The target, shown first, was a molybdopterin synthase sulfur carrier subunit from an unclassified member of the Euryarchaeota: MRVTVRLMGPYKRAAGIDGDVALDVREPTLGGVLEALAERFPEAGRKLRRSRGKIDPAVWVVLNDAVLRGATPAHAVKDGDRIAFVPIVGGGLR
The starting binder was an antibody Fv, given as its heavy chain (HC) and light chain (LC) variable domains: VH: EVQLVQSGAEVKKPGASVKVSCKASGYTFTDYTIYWVRQAPGQGLEWIGEILPIISATNFNEKFKSRATLTVDTSTSTAYLELSSLRSEDTAVYYCARLGGDTYWGQGTLVTVSS VL: DIQMTQSPSSLSASVGDRVTITCKASQNIDNYLAWFQQKPGKAPKGLIRSASTLESGVPSRFSGSGSGTDFTLTISSLQPEDFATYYCQQSGGTSMTFGQGTKVEIK

Structure prediction before any mutation:
């Protein structure tokens, strides 16, 4: 399946991209999106994750223009979804 | 110092809409979400929703999702709540807040809905 | 949605008392819980974030504990300025919810 990803701040710089990127995702979950990101952009993938594949708590996950609180790697995604990874600044944890 | 300054009190009739503003200063506006919370007279706090200003991403309490609109103007560091199809039970003090790290609250905006 | 239940709904206490307020979540919220204080006619004031982290300028007599579903706010020695309503708030789910509040009154 195919999704569109926006990286912002340090994730954008680590990936070296200008704009959104389309990714082919094998597993239809946020975990699958993160795996596809890490394959194509290893530095950005590393910054977005903590140990055991958990999502870095210093990032907002935005799914189709909605902030996704409580996001885990198991969270389902669909073909055509738009996902943004936005750094949290000064806020600490969700 | 961080400040959130809200627009003044409003009196509305049932069926109307209201738009409350929240001007932020003393921090980088796009770095934090803005939360909207209301409190009916003598009642507790009720979360309405939030907006992430850098990309205008929103998250709503399902109760309000069909009637509430959250927007920002990053050029003026101002967040807006618009609530439509007002009813008498929407009479409340409406707050904006920046949560995450230390918290900061606006002074509140009384919205009165009466026929 | 995750419901938050505070206990008690109100309490009467004297200056110097140890006050304990509890908050129960209907689902696991890890440590994504905050405590707020509100006085009549005023905006809420943040006390504690992430279950146990005091906000800047909050007196050390306030403390928070707990994780998962059961959380506690403790005031070790109640002061005159602490008579207020206290709210917990969860941010561990897809939405945010407040407890119904606990009013702390002078005995």

Every structure and binding outcome described here was computed by a prediction model, and none was measured. Residues were numbered sequentially along each chain as shown, not by an antibody numbering scheme.

In the modelled starting complex, HC covered a largely hydrophobic surface of the target. HC Leu52, Ile54, Ile55 and Ala57 in CDR-H2 lay against target Met8, Trp60, Val62 and Val86, while HC Asp31 and Tyr32 in CDR-H1 rested on target Val89. HC Thr58 and Gly101 added backbone-to-backbone hydrogen bonds with the target. Target Arg69 was the main charged feature: HC Glu50 formed a salt bridge with it, HC Tyr35 hydrogen-bonded to it, and LC Met96 packed against it. LC Tyr32 and Ser91 reached target Arg94. Each design below is compared with the parent sequence, meaning the best design up to that point.

The first design carried LC T94Y, in CDR-L3. Thr94 had made only marginal contact with target Arg69. Binding verdict, T94Y in the binder: predicted to have worsened, so the starting design remained the parent sequence. The model placed Tyr94 in no reliable position, and the contacts therefore did not explain the loss.

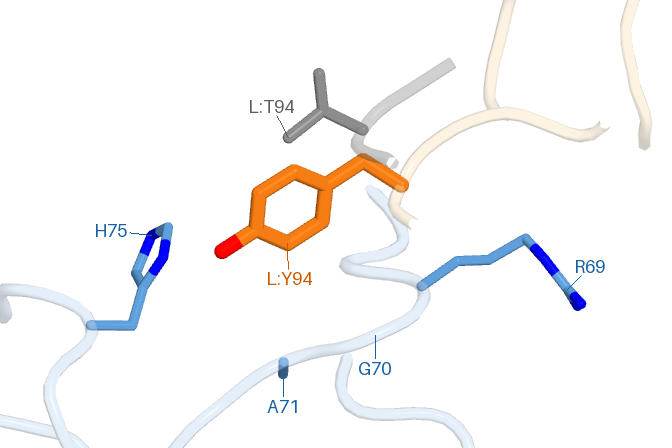
LC T94Y, with the old side chain in gray, the new one in orange, and target Arg69, Gly70, Ala71 and His75 in blue. Each close-up shows one of several predicted models, with close polar atoms joined by dashes; the discussion ignores those that don't recur across predictions.

The next design carried LC G92L, also in CDR-L3, where Gly92 had just grazed target Gly70. The G92L variant was predicted to gain a great deal of affinity for the target, and the mutation was carried forward. Leu92 itself touched only the fringes of target Arg69 and Gly70. Elsewhere, HC Leu52 exchanged packing on target Val86 for packing on Val67, the HC Asn59 side chain hydrogen-bonded to the Val67 backbone, and LC Tyr32 packed on Gly70. HC Thr58 lost its backbone hydrogen bond with Val67, and LC Met96 its packing on Arg69. The added nonpolar surface may have helped, although Leu92's own contacts looked too slight to account for so large a gain.

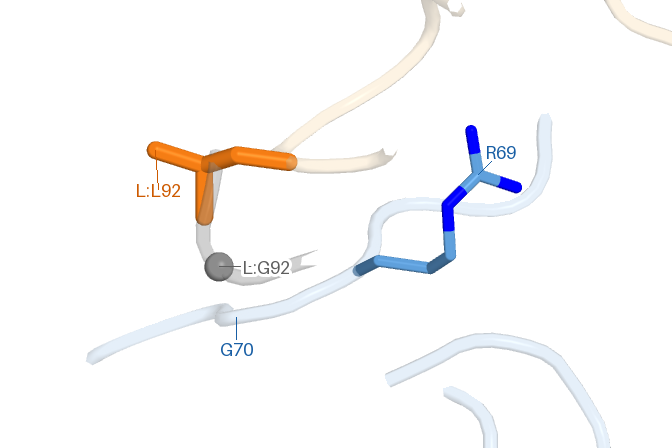
LC G92L beside target Arg69 and Gly70.

LC G93F was then introduced into this parent sequence. Gly93 had paired backbone to backbone with target Arg69, and its backbone had also bonded to the arginine side chain. Following G93F, this binder was predicted to bind the target far more weakly, and the mutation was dropped. Phe93 had no dependable modelled placement. A plausible reason is that its bulky ring did not fit where glycine had let the backbone come close.

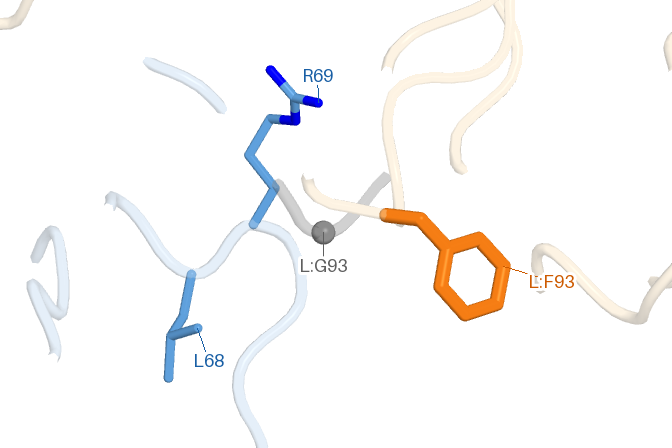
LC G93F near target Leu68 and Arg69.

The next design combined LC N31Y + R49G. Asn31, in CDR-L1, had no lasting contact with the target, and Arg49, in the framework, had only brushed target Arg94. Binding verdict, N31Y + R49G in the binder: predicted to have worsened severely, and the parent sequence was kept. Neither Tyr31 nor Gly49 held a stable contact, while LC Met96 regained packing on target Arg69. These contacts did not explain the loss, and the two mutations were not separated.

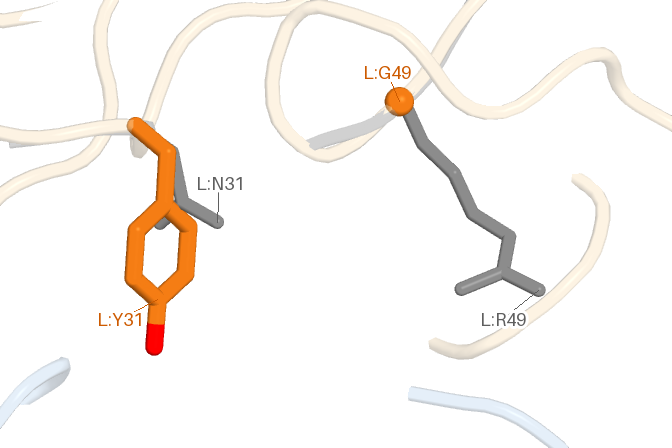
LC N31Y and R49G, with the old binder laid onto the new pose and no target residue close enough to be drawn.

LC Y32N tested a CDR-L1 residue whose aromatic ring had packed on target Gly70 and Arg94. The Y32N variant was predicted to lose affinity for the target, and Tyr32 was retained. Asn32 made only glancing contact with Gly70 and none with Arg94. The smaller, polar side chain probably gave up useful contact surface in this parent sequence.

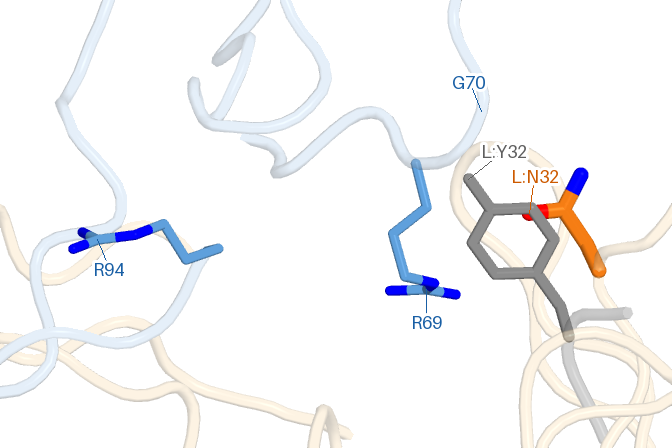
LC Y32N with target Arg69, Gly70 and Arg94.

Three HC mutations followed together: I55L + N59G + G100Y. In CDR-H2, Ile55 had packed on target Met8 and Val62, and Asn59 had packed on Ala66 while its side chain bonded to the Val67 backbone. Gly100, in CDR-H3, had lightly touched target Gly91 and Gly92. Following I55L + N59G + G100Y, this binder was predicted to bind the target much more weakly, and none of the three was carried forward. The model gave no trustworthy placement for the new residues. Losing the Asn59 side chain removed one polar contact, but the share of each mutation could not be determined.

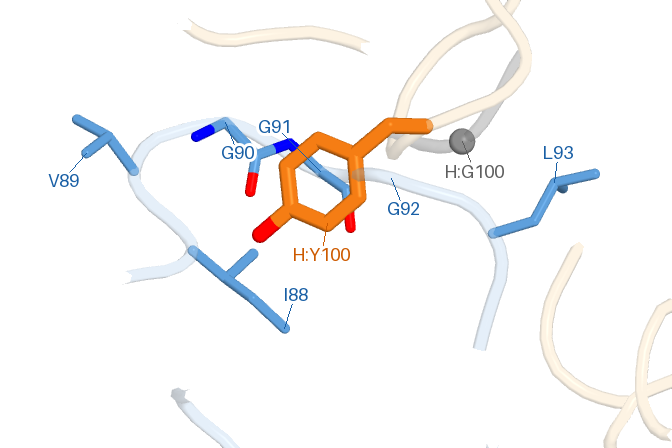
HC G100Y, with the variant laid onto the earlier design's pose, near target Ile88, Val89, Gly90, Gly91, Gly92 and Leu93.

Another triple design joined HC A57H + HC G100T + LC S95L. HC Ala57 had packed on target Val62 and Asp65, HC Gly100 had lightly touched Gly91 and Gly92, and the backbone of LC Ser95 had hydrogen-bonded to Arg69. Binding verdict, A57H + G100T + S95L in the binder: predicted to have worsened greatly, and the parent sequence stood. None of the new residues was placed with confidence, so the loss could not be assigned to any one of them.

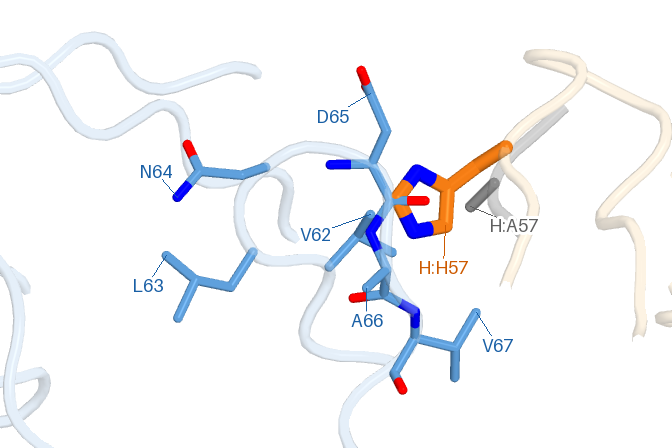
HC A57H, with the variant laid onto the earlier design's pose, near target Val62, Leu63, Asn64, Asp65, Ala66 and Val67.

HC Y35R changed a CDR-H1 residue that, in the current parent sequence, only skimmed target Arg69. The Y35R variant was predicted to lose much of its affinity for the target, and Tyr35 was kept. No reliable pose emerged for Arg35. Placing a second positive charge near target Arg69 was a likely source of repulsion.

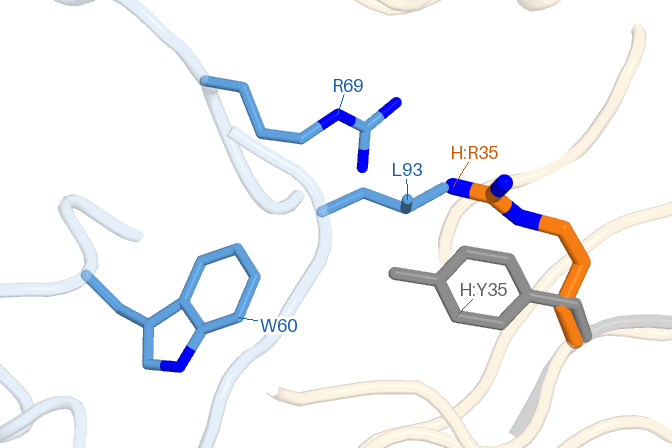
HC Y35R, with the variant laid onto the earlier design's pose, near target Trp60, Arg69 and Leu93.

The next design paired HC D31S + L99D. Asp31, in CDR-H1, had packed on target Val89; Leu99, in CDR-H3, had made no steady contact with the target. Following D31S + L99D, this binder was predicted to bind the target more strongly, and both mutations entered the parent sequence. Ser31 still packed on Val89, and its backbone now hydrogen-bonded to target Trp60. Asp99 formed a salt bridge with target Arg69. HC Thr28 also packed on Val89, Thr33 hydrogen-bonded to Arg69, and Leu52 regained Val86, while HC Tyr32 lost its packing on Gly90. The opposite charges of Asp99 and Arg69 offered a plausible reason, but the pair was not tested apart.

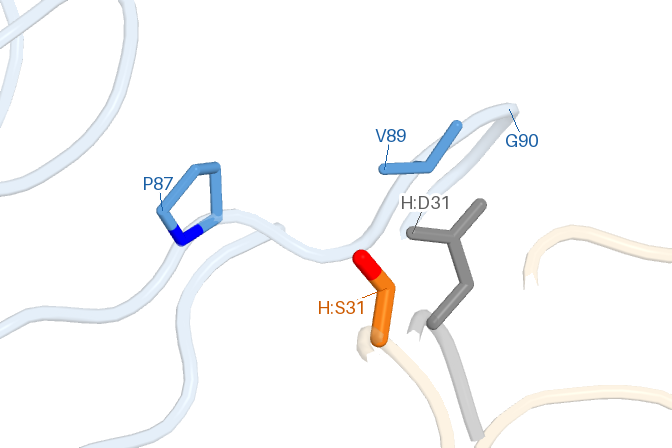
HC D31S near target Pro87, Val89 and Gly90.

LC T94Y was then tried again, in a parent sequence now containing LC Leu92, HC Ser31 and HC Asp99. Here Thr94 had packed on target Leu68. Binding verdict, T94Y in the binder: predicted to have improved, and Tyr94 was carried forward. Its ring packed across target Ala66, Val67 and Leu68, and HC Tyr32 recovered packing on Gly90. The larger aromatic surface probably helped in this setting; the same mutation had been predicted to be harmful in the starting design, so its value appeared to depend on context.

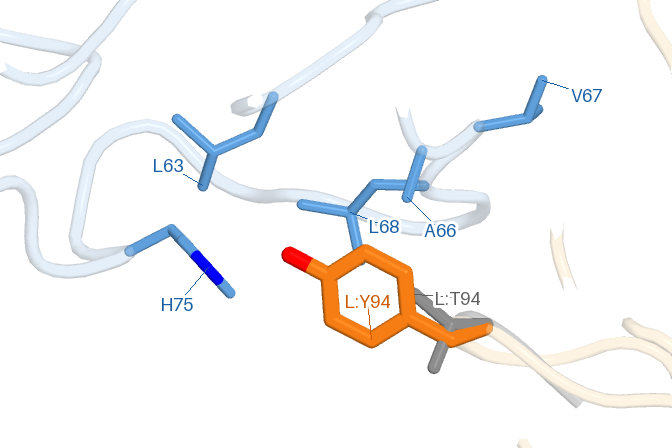
LC T94Y with target Leu63, Ala66, Val67, Leu68 and His75.

A further design combined HC T33I + LC N31D + LC Y32N. HC Thr33 had packed on target Trp60 and hydrogen-bonded to Arg69. LC Asn31 had made no stable contact, while LC Tyr32 had packed on Arg69 and Gly70. The T33I + N31D + Y32N variant was predicted to gain affinity for the target, and all three mutations were kept. HC Ile33 packed on Trp60 and Val67 but gave up the Arg69 hydrogen bond. LC Asp31 remained without steady contact, and LC Asn32 only grazed Gly70. HC Tyr32 lost Gly90, and HC Asn59 lost its packing on Val67. Ile33's nonpolar contacts may have outweighed the losses, but the three contributions were not isolated.

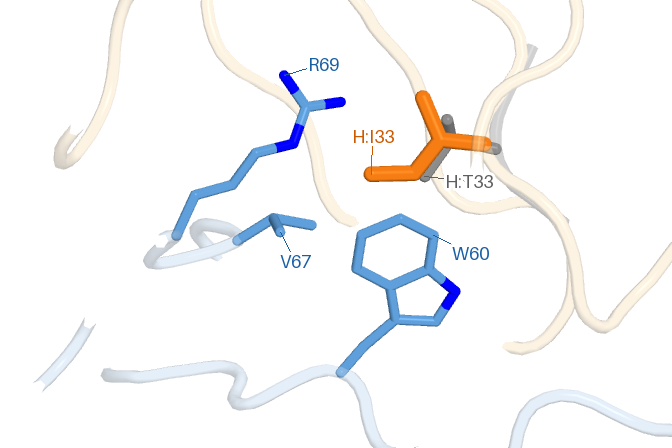
HC T33I near target Trp60, Val67 and Arg69.

LC S91H + M96L came next, both in CDR-L3 and both at residues that had barely met target Arg69. Following S91H + M96L, this binder was predicted to bind the target about as strongly as before, and the parent sequence was left unchanged. His91 stayed at the margin of Arg69, whereas Leu96 packed against it. That extra packing brought no clear predicted benefit.

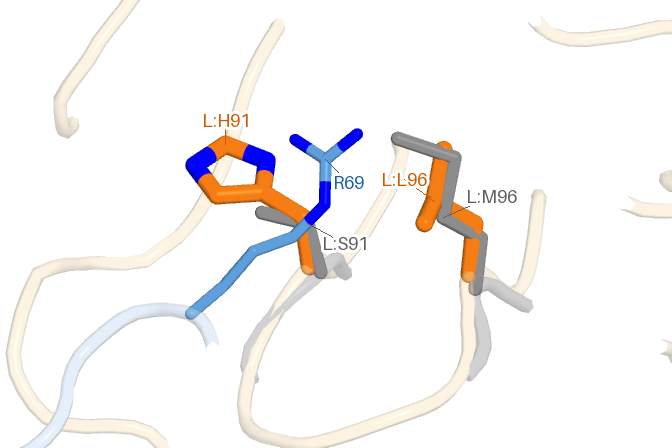
LC S91H and M96L with target Arg69.

LC G93E returned to the glycine whose backbone paired with that of target Arg69. Binding verdict, G93E in the binder: predicted to have worsened sharply, and Gly93 was retained. Glu93 made no steady contact with the target, despite a charge opposite to that of Arg69. LC Tyr94 lost its packing on Ala66, Val67 and Leu68, although LC Met96 gained packing on Arg69. As with Phe93, a side chain at this position probably disturbed the close backbone approach.

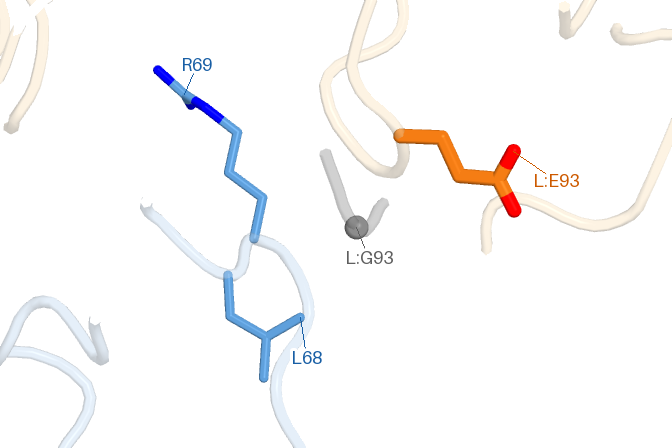
LC G93E near target Leu68 and Arg69.

The next design joined HC T28W + LC R49P. HC Thr28 had packed on target Val89, and LC Arg49 had barely reached target Leu93. The T28W + R49P variant was predicted to keep the affinity of the parent sequence, and neither mutation was adopted. Trp28 still packed on Val89, Pro49 had no steady contact, and LC Met96 packed on Arg69. The larger aromatic residue reached no additional target residue, which was consistent with the unchanged prediction.

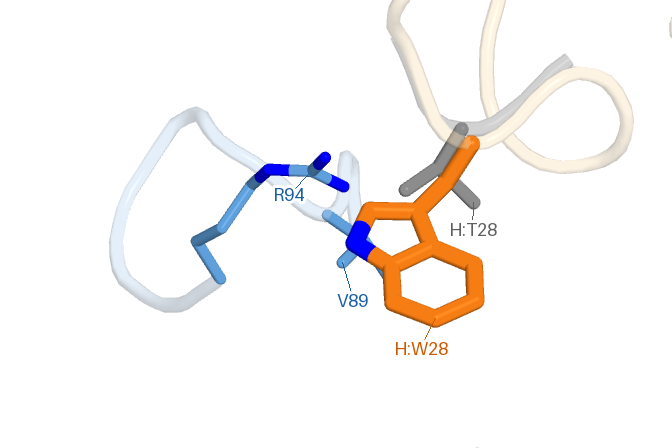
HC T28W near target Val89 and Arg94.

HC I33L + HC L52P + LC R49K were then combined. HC Ile33 had packed on target Trp60 and Val67, HC Leu52 on Trp60, Val67 and Val86, and LC Arg49 had barely touched Leu93. Following I33L + L52P + R49K, this binder was predicted to bind the target far more weakly, and all three mutations were rejected. Leu33 kept its predecessor's contacts, Pro52 kept only Val67, and Lys49 had no steady contact. HC Ile54 and Ile55 gained Val86, and Ser31 exchanged its backbone bond to Trp60 for one with the Val89 backbone. HC Tyr32 lost Ile88, and Thr58 lost its backbone bond with Asp65. Pro52's reduced nonpolar contact was a possible contributor, though not an isolated cause.

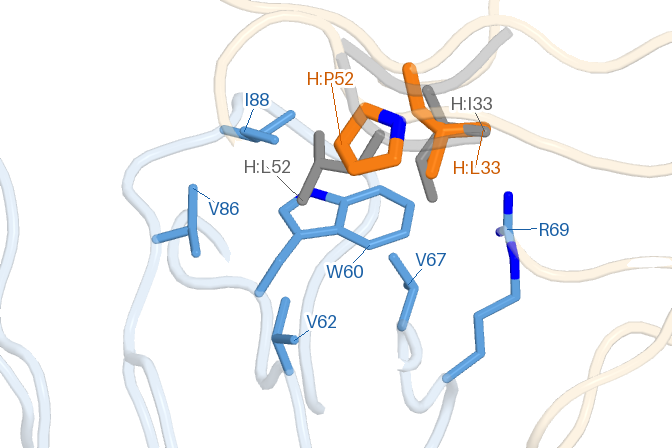
HC I33L and L52P with target Trp60, Val62, Val67, Arg69, Val86 and Ile88.

The best design overall therefore carried HC D31S + T33I + L99D and LC N31D + Y32N + G92L + T94Y, and was predicted to bind far more strongly than the starting design: VH: EVQLVQSGAEVKKPGASVKVSCKASGYTFTSYIIYWVRQAPGQGLEWIGEILPIISATNFNEKFKSRATLTVDTSTSTAYLELSSLRSEDTAVYYCARDGGDTYWGQGTLVTVSS VL: DIQMTQSPSSLSASVGDRVTITCKASQNIDDNLAWFQQKPGKAPKGLIRSASTLESGVPSRFSGSGSGTDFTLTISSLQPEDFATYYCQQSLGYSMTFGQGTKVEIK

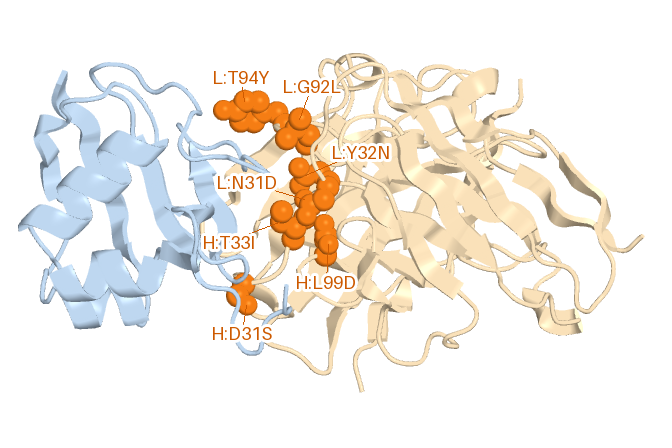
The whole final complex, with the target in pale blue, the binder in pale orange, and side chains that differ from the start as orange spheres.

Taken together, the predictions favored a binder that set nonpolar CDR-H2 side chains against the target's hydrophobic surface. In the final model, HC Leu52, Ile54 and Ile55 covered Met8, Trp60, Val62, Val67 and Val86, with Ile33 adding to the contact on Trp60 and Val67. Target Arg69 was best met by acidic residues, modelled as HC Glu50 and Asp99, and a positive charge at HC35 was to be avoided. LC Gly93 was best left as glycine, since both larger replacements were predicted to be strongly harmful. Leucine at LC92 was favored on its own evidence. Tyrosine at LC94 suited the nonpolar surface of Ala66, Val67 and Leu68, but only in the later sequence. HC Ser31 and Asn59 supplied useful-looking polar contacts without isolated proof of their worth. Caution was also warranted at HC57, HC100 and LC95, where replacements appeared only in losing combinations, and at LC32, where asparagine was unfavorable alone but acceptable within a favorable group.